# Fitting a nanobody to a DUF5063 protein

A surface that mixes aromatic rings with acidic and basic side chains poses a double problem: a binder must cover the greasy parts without stranding the charges. Here that surface spans helices and strands of a DUF5063 domain-containing protein from an unclassified Bacteroidota organism. All structures and binding outcomes below are computed, not measured.

Target sequence: MENEQITQSKNVIDFFALVSEFCIYTNEVGNYSLNHILNFYQRILPMIYIKATFLPELNQEDVFAQTFMSDENFEEIMNEIRKKTNDVDFYYALENTLENEPGMVYSFAYDVALIYRYSKDFLNLFQQNLTTSKLSAIEYAKSTFISNWGKVLLRLQRNIHDNLYRTNLN

Starting nanobody: QVQLVESGGGLVQAGGSLRLSCAASGFTFSLALMAWYRQAPGKEREWVAAIDSSGSSAKYADSVKGRFTISRDNAKNTVYLQMNSLKPEDTAVYYCYVYDFRNYWGQGTQVTVSA

Computed backbone of the complex, before any changes:
């Protein structure tokens, strides 16, 4: 498959669109109630996960640019989410399901902000008008999905499910 | 490179207090979720406490709730664990932990609580 065919493939374009929508929503997260936020993420995060599984592994050199959001913008996004989650922001999860390891405590707001940072870095690279930059973005998204944010997304999704569908929680 | 250096451990009698410190470098400390874990000989490492990036919210394991307090000083890049009313079962190596996308551990500091 030629490089331009890879960058224009349905799965890559779908991943780009979902990640774009996630970032737009998250940038305005302060405008929404917690219930609205949980419902939106419950739907969009699994779709992002599915499309990430279809991204090709291109074995390109990591051309990871500095394109991270400023530390101030990361903190702003995290704090806006934390205002919504308030006293339910910390949650317990396993880091690794394949080993007998103890559970760990995570922050919902931090984890969303982390995925947001990975997403913005992908978008910044992918939206450059160069096929090589788009390939680097795909490799970045896939490699970091495998090594980090894929598992972050899954623990977030479980926490979202428990918050939306919990029973006998009076 | 990420570095976490724990200090303040030692030998203390049951009912006593200790304050642990963790000096951090090599990452943006003010954005990081920080935690303390502990490991007793022959046991698995277990979570003790966690604190958000601003220091405004903290969570504790049931076994230490009401006795331990986690805090942080973002100006000094340091996280603390105030341990009061210590019990022999608190005897362990205590580890500082930073949550970022790479998840790093400190080297640990020994706390020994004698009966």
């Amino acid at each position: 498959m030629e490089n331009e065919q890879i960058t224009q493939s349905k799965n890559v374009i779908d991943f780009f669109a979902l990640v774009s929508e996630f970032c737009i929503y998250t940038n305005e997260v302060g405008n929404y109630s917690l219930n609205h936020i949980l419902n939106f993420y419950q739907r969009i995060l699994p779709m992002i996960y599915i499309k990430a599984t279809f991204l090709p592994e291109l074995n390109q050199e990591d051309v990871f640019a500095q394109t991270f959001m400023s530390d101030e913008n990361f903190e702003e996004i995290m704090n806006e989410i934390r205002k919504k989650t308030n006293d339910v922001d910390f949650y317990y999860a396993l880091e690794n399901t394949l080993e007998n390891e103890p559970g760990m405590v995570y922050s919902f707001a931090y984890d969303v902000a982390l995925i947001y940072r990975y997403s913005k870095d992908f978008l910044n690279l992918f939206q450059q008008n160069l096929t090589t930059s788009k390939l680097s973005a795909i490799e970045y998204a896939k490699s970091t999905f495998i090594s980090n944010w894929g598992k972050v997304l899954l623990r977030l999704q479980r926490n979202i499910h428990d918050n939306l569908y919990r029973t006998n929680l009076n | 490179q990420v570095q976490l250096v724990e200090s303040g451990g030692g030998l203390v009698q049951a009912g006593g207090s200790l304050r642990l410190s963790c000096a951090a470098s090599g990452f943006t400390f003010s954005l990081a979720l920080m935690a303390w874990y502990r490991q007793a000989p022959g046991k698995e490492r277990e979570w003790v406490a966690a604190i958000d990036s601003s220091g405004s919210s903290a969570k504790y394991a049931d076994s230490v709730k009401g006795r331990f307090t986690i805090s942080r000083d973002n100006a000094k890049n340091t996280v603390y664990l105030q341990m009061n009313s210590l019990k022999p079962e608190d005897t362990a190596v205590y580890y500082c932990y930073v949550y970022d996308f790479r998840n790093y551990w400190g080297q640990g500091t020994q706390v020994t609580v004698s009966a």

Numbering runs sequentially along each chain, not by an antibody scheme. Mutated residues belong to the binder, and the partners they touch to the target. Each variant is built on and compared with the template, the best design so far. The starting nanobody has no reliably predicted pose.

## 1. CDR2

Ala50→Phe adds a ring and Asp52→Glu lengthens an acid, at positions with no assignable contacts. The variant scores below the template. Its placement is also uncertain, so no structural reason can be given.

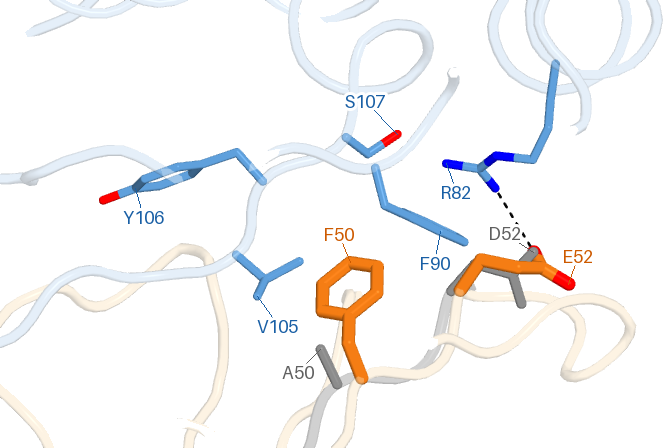
Ala50→Phe and Asp52→Glu near target Arg82, Phe90 and Val105, with old side chains gray, new ones orange and target residues blue. Each close-up shows one of several predicted models, with close polar atoms joined by dashes; only those that persist from model to model count as bonds in the text.

## 2. CDR1 and CDR2

Leu31→Val and Asp52→Ser shorten side chains whose partners are unknown. Predicted binding is weaker, again without a dependable pose to interpret.

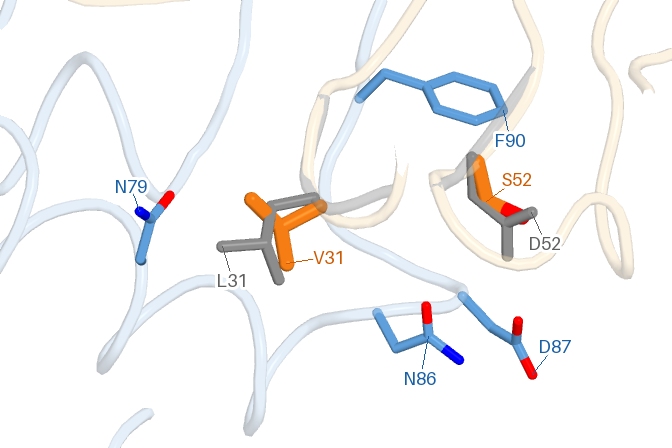
Leu31→Val and Asp52→Ser near target Asn79, Asn86, Asp87 and Phe90, with the old binder laid onto the new pose.

## 3. CDR1 and CDR2

Leu33→Ala trims a hydrophobic side chain and Ser57→Thr adds a methyl group; neither original residue has defined contacts. The calculation disfavors the pair. The binding mode stays unresolved, leaving the loss unexplained.

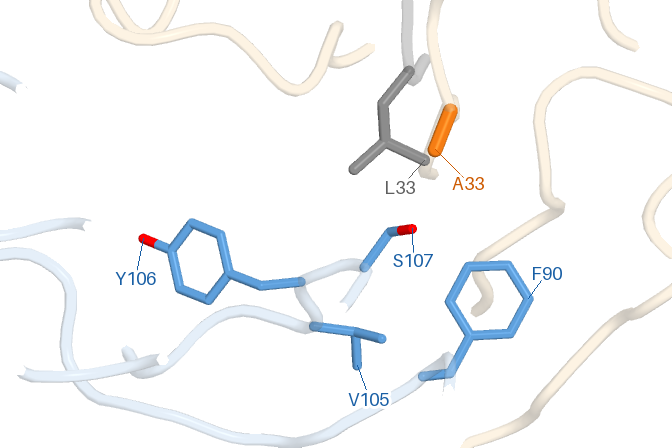
Leu33→Ala with target Phe90, Val105, Tyr106 and Ser107.

## 4. CDR3

Phe101→Glu replaces a ring, whose partners are likewise unknown, with an acid. This variant scores far above the template and replaces it. A credible pose emerges, with Glu101 lying against target Leu114, forming a salt bridge with Arg117 and hydrogen-bonding to Tyr118. The gain could come from these polar contacts, from removing a ring that fits poorly, or both.

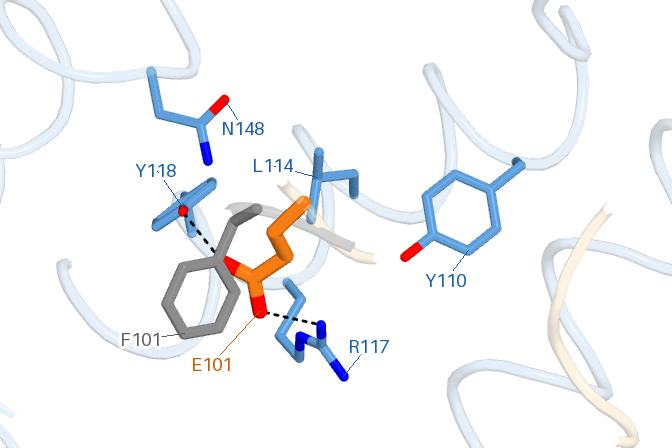
Phe101→Glu with target Tyr110, Leu114, Arg117 and Tyr118.

## 5. CDR2 and CDR3

The mutations are Asp52→Gln and Tyr99→Phe. Asp52 rests against target Phe90 and pairs with Arg82; Tyr99 contacts Tyr106 and Tyr110 and hydrogen-bonds to Arg155. The pair is expected to reduce affinity. Gln52 trades the salt bridge for hydrogen bonds to Arg82 and Asp89. Phe99 adds contact with Leu114 but lacks the hydroxyl to bond with Arg155, and binder Asn103 leaves target Met104. Either polar loss could be responsible.

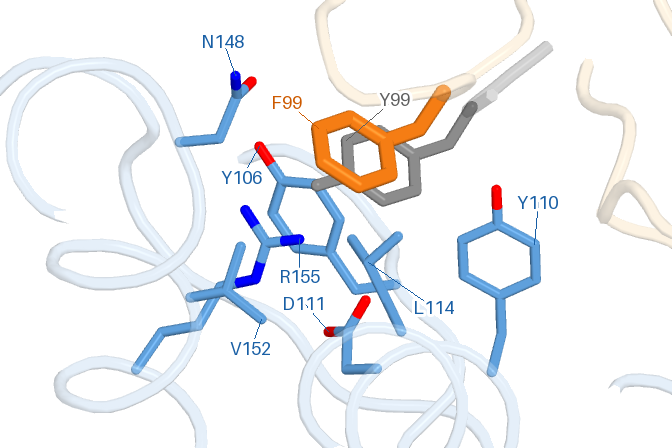
Tyr99→Phe with target Tyr106, Tyr110, Leu114 and Arg155.

## 6. CDR2 and CDR3

Ile51→Ala shrinks a residue that only grazes target Phe90, while Tyr97→Arg replaces a ring lying on Met104 and Val105. Predicted binding is much weaker, and the pose becomes unreliable. A charge probably suits that hydrophobic strand poorly, though losing Ile51 could also disturb the nanobody's own core.

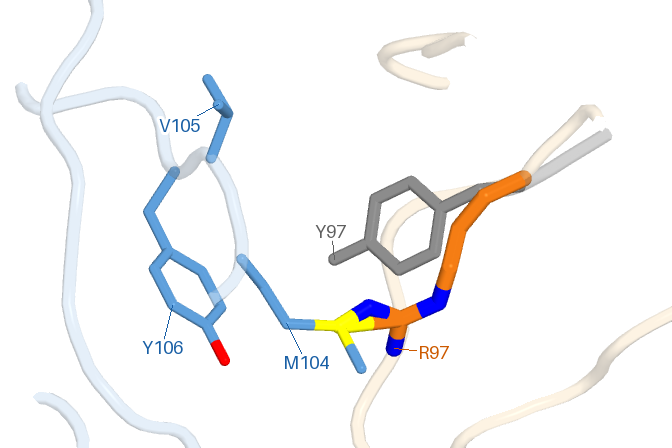
Tyr97→Arg with target Met104, Val105 and Tyr106.

## 7. CDR1 and CDR2

Ser30→Leu enlarges a residue just within reach of target Glu75, and Lys59→Ala shortens one leaning on Phe90. The variant scores below the template. Leu30 still only brushes Glu75 and Ala59 still meets Phe90, so the contacts do not explain the drop.

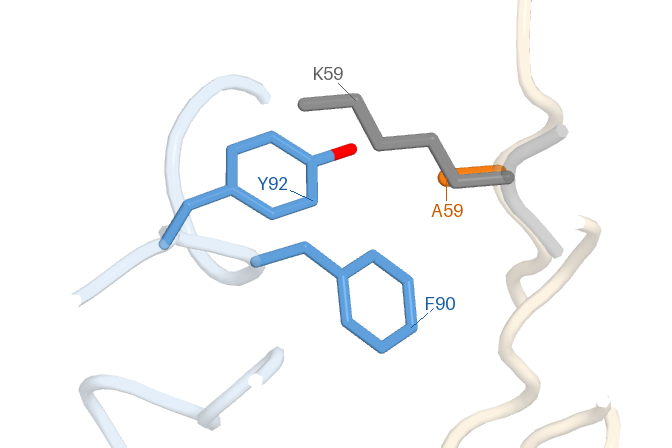
Lys59→Ala with target Phe90 and Tyr92.

## 8. CDR1

Leu31→Val and Leu33→Phe alter leucines facing different patches: Leu31 sits against target Asp71, Phe74 and Glu75, and Leu33 against Phe90, Val105, Tyr106 and Ser107. The calculation strongly disfavors the combination and no longer settles on a pose. Valine may be too short, phenylalanine too bulky, or both.

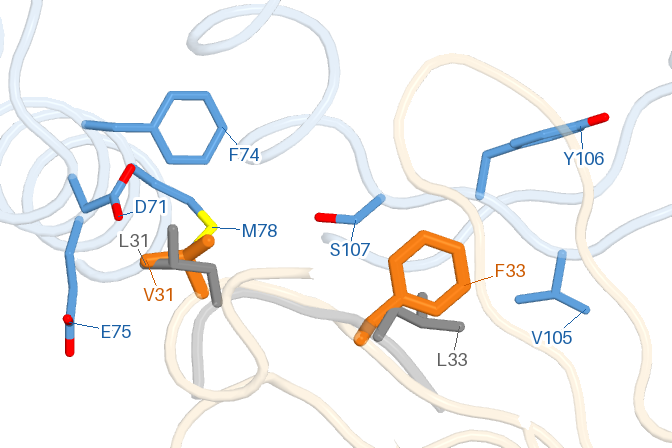
Leu31→Val and Leu33→Phe with target Asp71, Phe74, Glu75, Val105 and Tyr106.

## 9. CDR2 and CDR3

Ser53→Phe removes a hydroxyl bonded to target Arg82. Tyr99→Arg replaces the ring that contacts Tyr106, Tyr110 and Arg155. Together they are predicted to destabilize the complex severely. No trustworthy pose remains; plausibly Phe53 crowds Arg82, or Arg99 is repelled by Arg155.

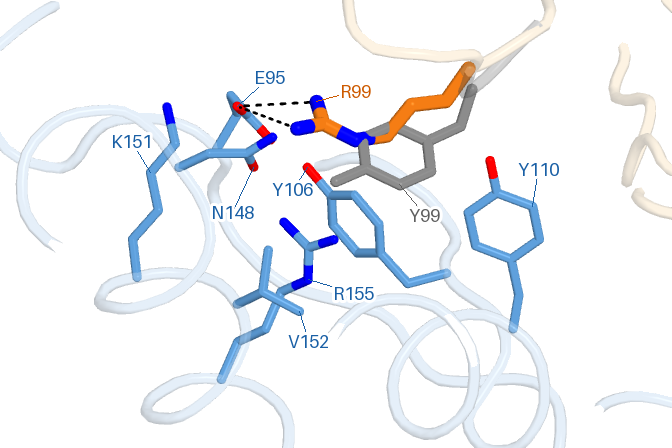
Tyr99→Arg with target Tyr106, Tyr110 and Arg155.

## 10. CDR2

Asp52→Ser removes the acid paired with target Arg82, and Ser57→Ile enlarges a residue skimming Phe90. The variant scores far below the template. Ser52 still touches Arg82 and Phe90, and Ile57 reaches both as well as Asn86, but the salt bridge is gone. The extra packing apparently cannot replace it, although Ile57 may carry its own cost.

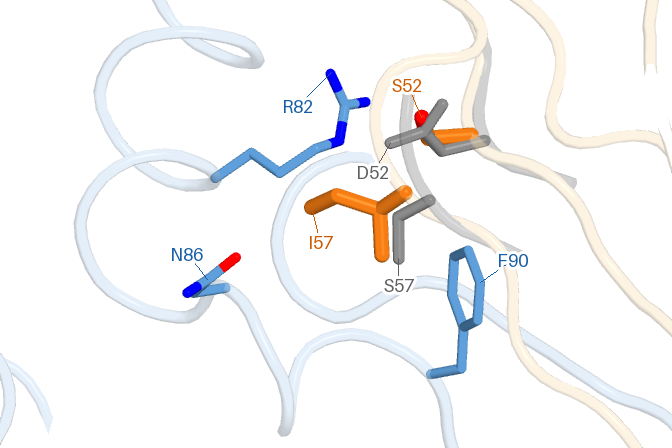
Asp52→Ser and Ser57→Ile with target Arg82, Asn86 and Phe90.

## 11. CDR1 and CDR2

Leu31→His puts a ring where leucine meets target Asp71, Phe74 and Glu75; Asp52→Trp puts another where aspartate meets Arg82 and Phe90. A large loss of affinity is expected. His31 keeps the same neighbors, while Trp52 spreads to Met78 and Ser107 but forfeits the salt bridge. Binder Tyr99 gains a hydrogen bond to target Asp111, yet binder Thr28, Leu33 and Ala50 each lose a contact, suggesting that the added bulk unseats the loops.

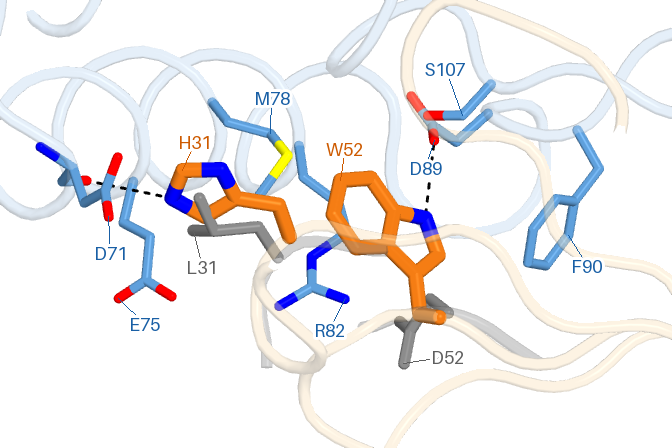
Leu31→His and Asp52→Trp with target Asp71, Glu75, Met78, Arg82 and Phe90.

## 12. CDR1 and CDR2

Leu31→Met offers a flexible chain to the patch around target Phe74, and Asp52→Thr neutralizes the partner of Arg82. Predicted binding is far weaker, with no secure pose. Losing the charge pair is again a reasonable suspect, but methionine's share cannot be separated out.

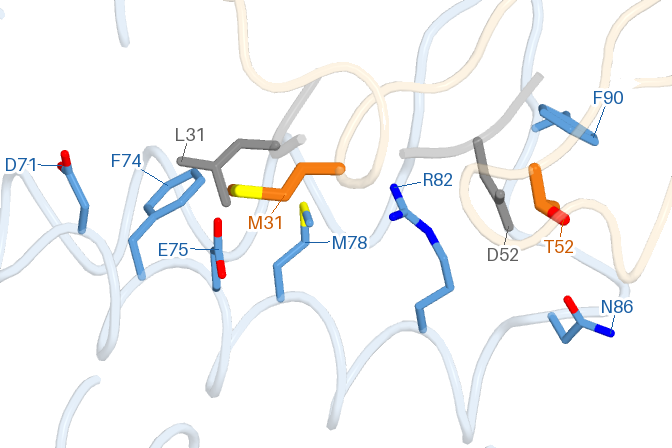
Leu31→Met and Asp52→Thr with target Phe74, Glu75, Arg82 and Phe90.

## 13. CDR1 and CDR2

Ser30→Arg lengthens the residue at the fringe of target Glu75, and Lys59→Gln removes a charge beside Phe90. The calculation favors this variant, which becomes the template. Arg30 forms salt bridges with Glu72 and Glu75, while Gln59 stays on Phe90. Binder Tyr99 now touches and hydrogen-bonds to target Asp111, and binder Asn103 leaves target Glu95. Matching the acidic helix is the likeliest benefit, though neither mutation is tested alone.

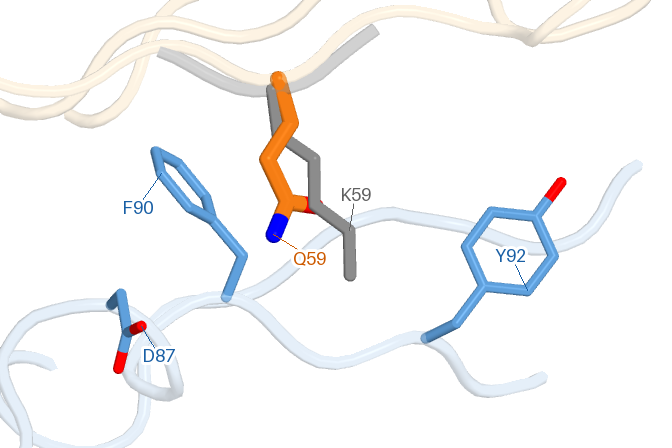
Lys59→Gln with target Asp87, Phe90 and Tyr92.

## 14. CDR1

Leu31→Phe enlarges the side chain set against target Asp71, Phe74 and Glu75. The variant scores far below the template. Phe31 keeps those partners and adds Met78 and Tyr110, but binder Thr28 loses its hold on Asp71, and Arg30 its salt bridge to Glu72. The ring seems to displace CDR1, costing its neighbors more than it gains.

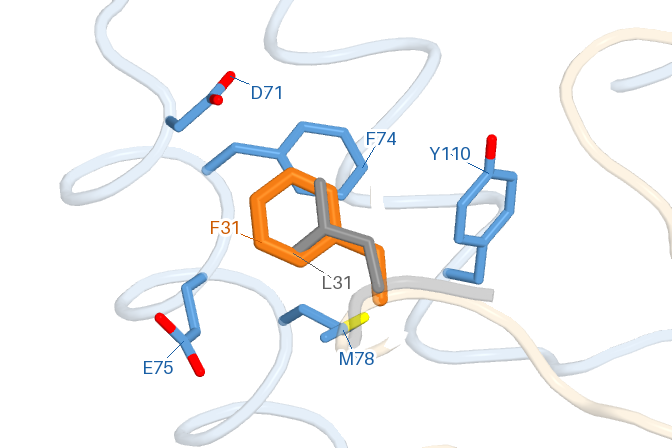
Leu31→Phe with target Asp71, Phe74, Glu75, Met78 and Tyr110.

## 15. CDR3

Glu101→Val removes an acid that touches target Leu114, pairs with Arg117 and hydrogen-bonds to Tyr118 and Asn148, while its backbone bonds to Tyr110. Predicted binding is essentially unchanged, and the template keeps Glu101. Val101 makes backbone hydrogen bonds to Tyr110 and Asn148, and binder Asn103 gains a hydrogen bond to target Glu95. The salt bridge thus looks dispensable, so the earlier gain may owe more to removing phenylalanine than to adding charge.

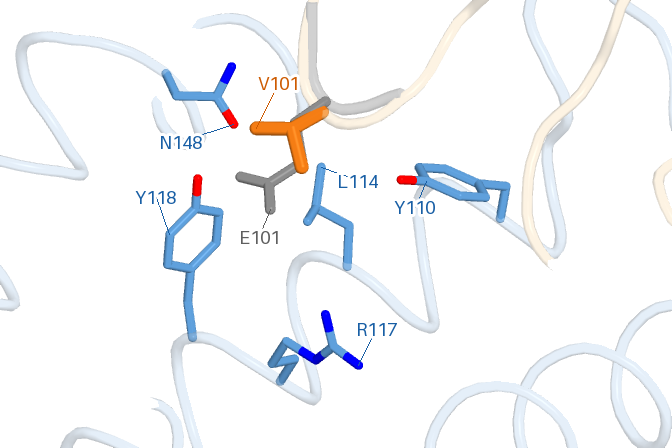
Glu101→Val with target Tyr110, Leu114, Arg117, Tyr118 and Asn148.

## 16. CDR2 and CDR3

Ala58→Thr and Arg102→Asn change peripheral residues that lightly touch target Phe90 and Ser147, respectively. The pair is expected to enhance affinity and is carried forward. Thr58 remains marginal to Phe90 and Asn102 just reaches Asn148, but binder Glu101 now nestles against target Tyr118 and Asn148. CDR3 may settle better, though the mutated residues' own contacts explain little.

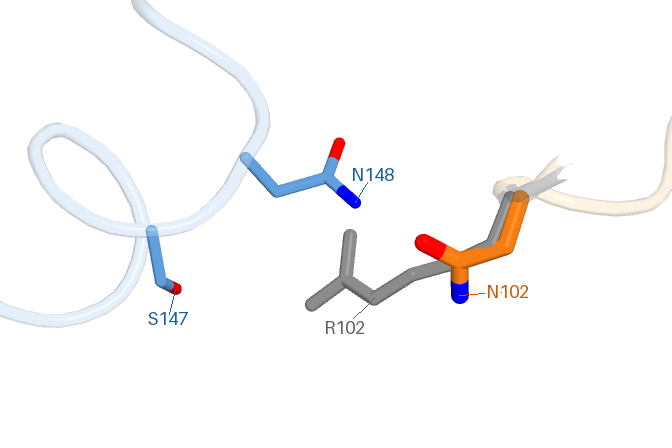
Arg102→Asn with target Ser147 and Asn148.

## What this target wants

The best design is variant 16, carrying Ser30→Arg, Ala58→Thr, Lys59→Gln, Phe101→Glu and Arg102→Asn. It scores far above the start and has a confidently predicted interface.

Final nanobody: QVQLVESGGGLVQAGGSLRLSCAASGFTFRLALMAWYRQAPGKEREWVAAIDSSGSSTQYADSVKGRFTISRDNAKNTVYLQMNSLKPEDTAVYYCYVYDENNYWGQGTQVTVSA

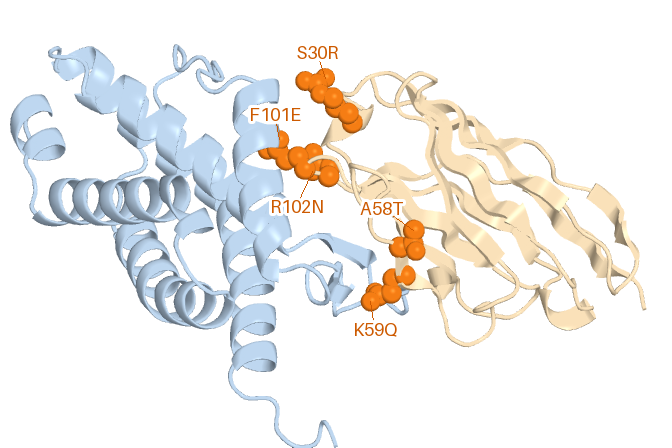
The final complex, with the target pale blue, the binder pale orange and side chains that differ from the start as orange spheres.

The predictions favor matched charges on the target's helix: binder Arg30 against Glu72 and Glu75, and Asp52 against Arg82, supported by hydrogen bonds from Thr28 to Asp71 and Ser53 to Arg82. Every variant lacking Asp52 scores lower, though each carries a second mutation.

Hydrophobic contacts appear to need a close fit. Leucine is preferred at binder position 31, beside target Phe74. Binder Leu33, Ala50 and Tyr97 cover the strands around target Phe90, Met104 and Val105, with framework Tyr37, Trp47 and Trp105 extending the contact. Tyrosine suits binder position 99, offering a ring to target Tyr106 and Tyr110 and a hydroxyl to Asp111 and Arg155. Position 101 accepts glutamate or valine, both with a backbone bond to target Tyr110.

The calculations argue most directly against phenylalanine at binder positions 31 and 101 and, from paired mutations, against arginine at 97 or 99 and added bulk at 33, 52 or 53. Extra contact is not favored when it costs the polar interactions around it.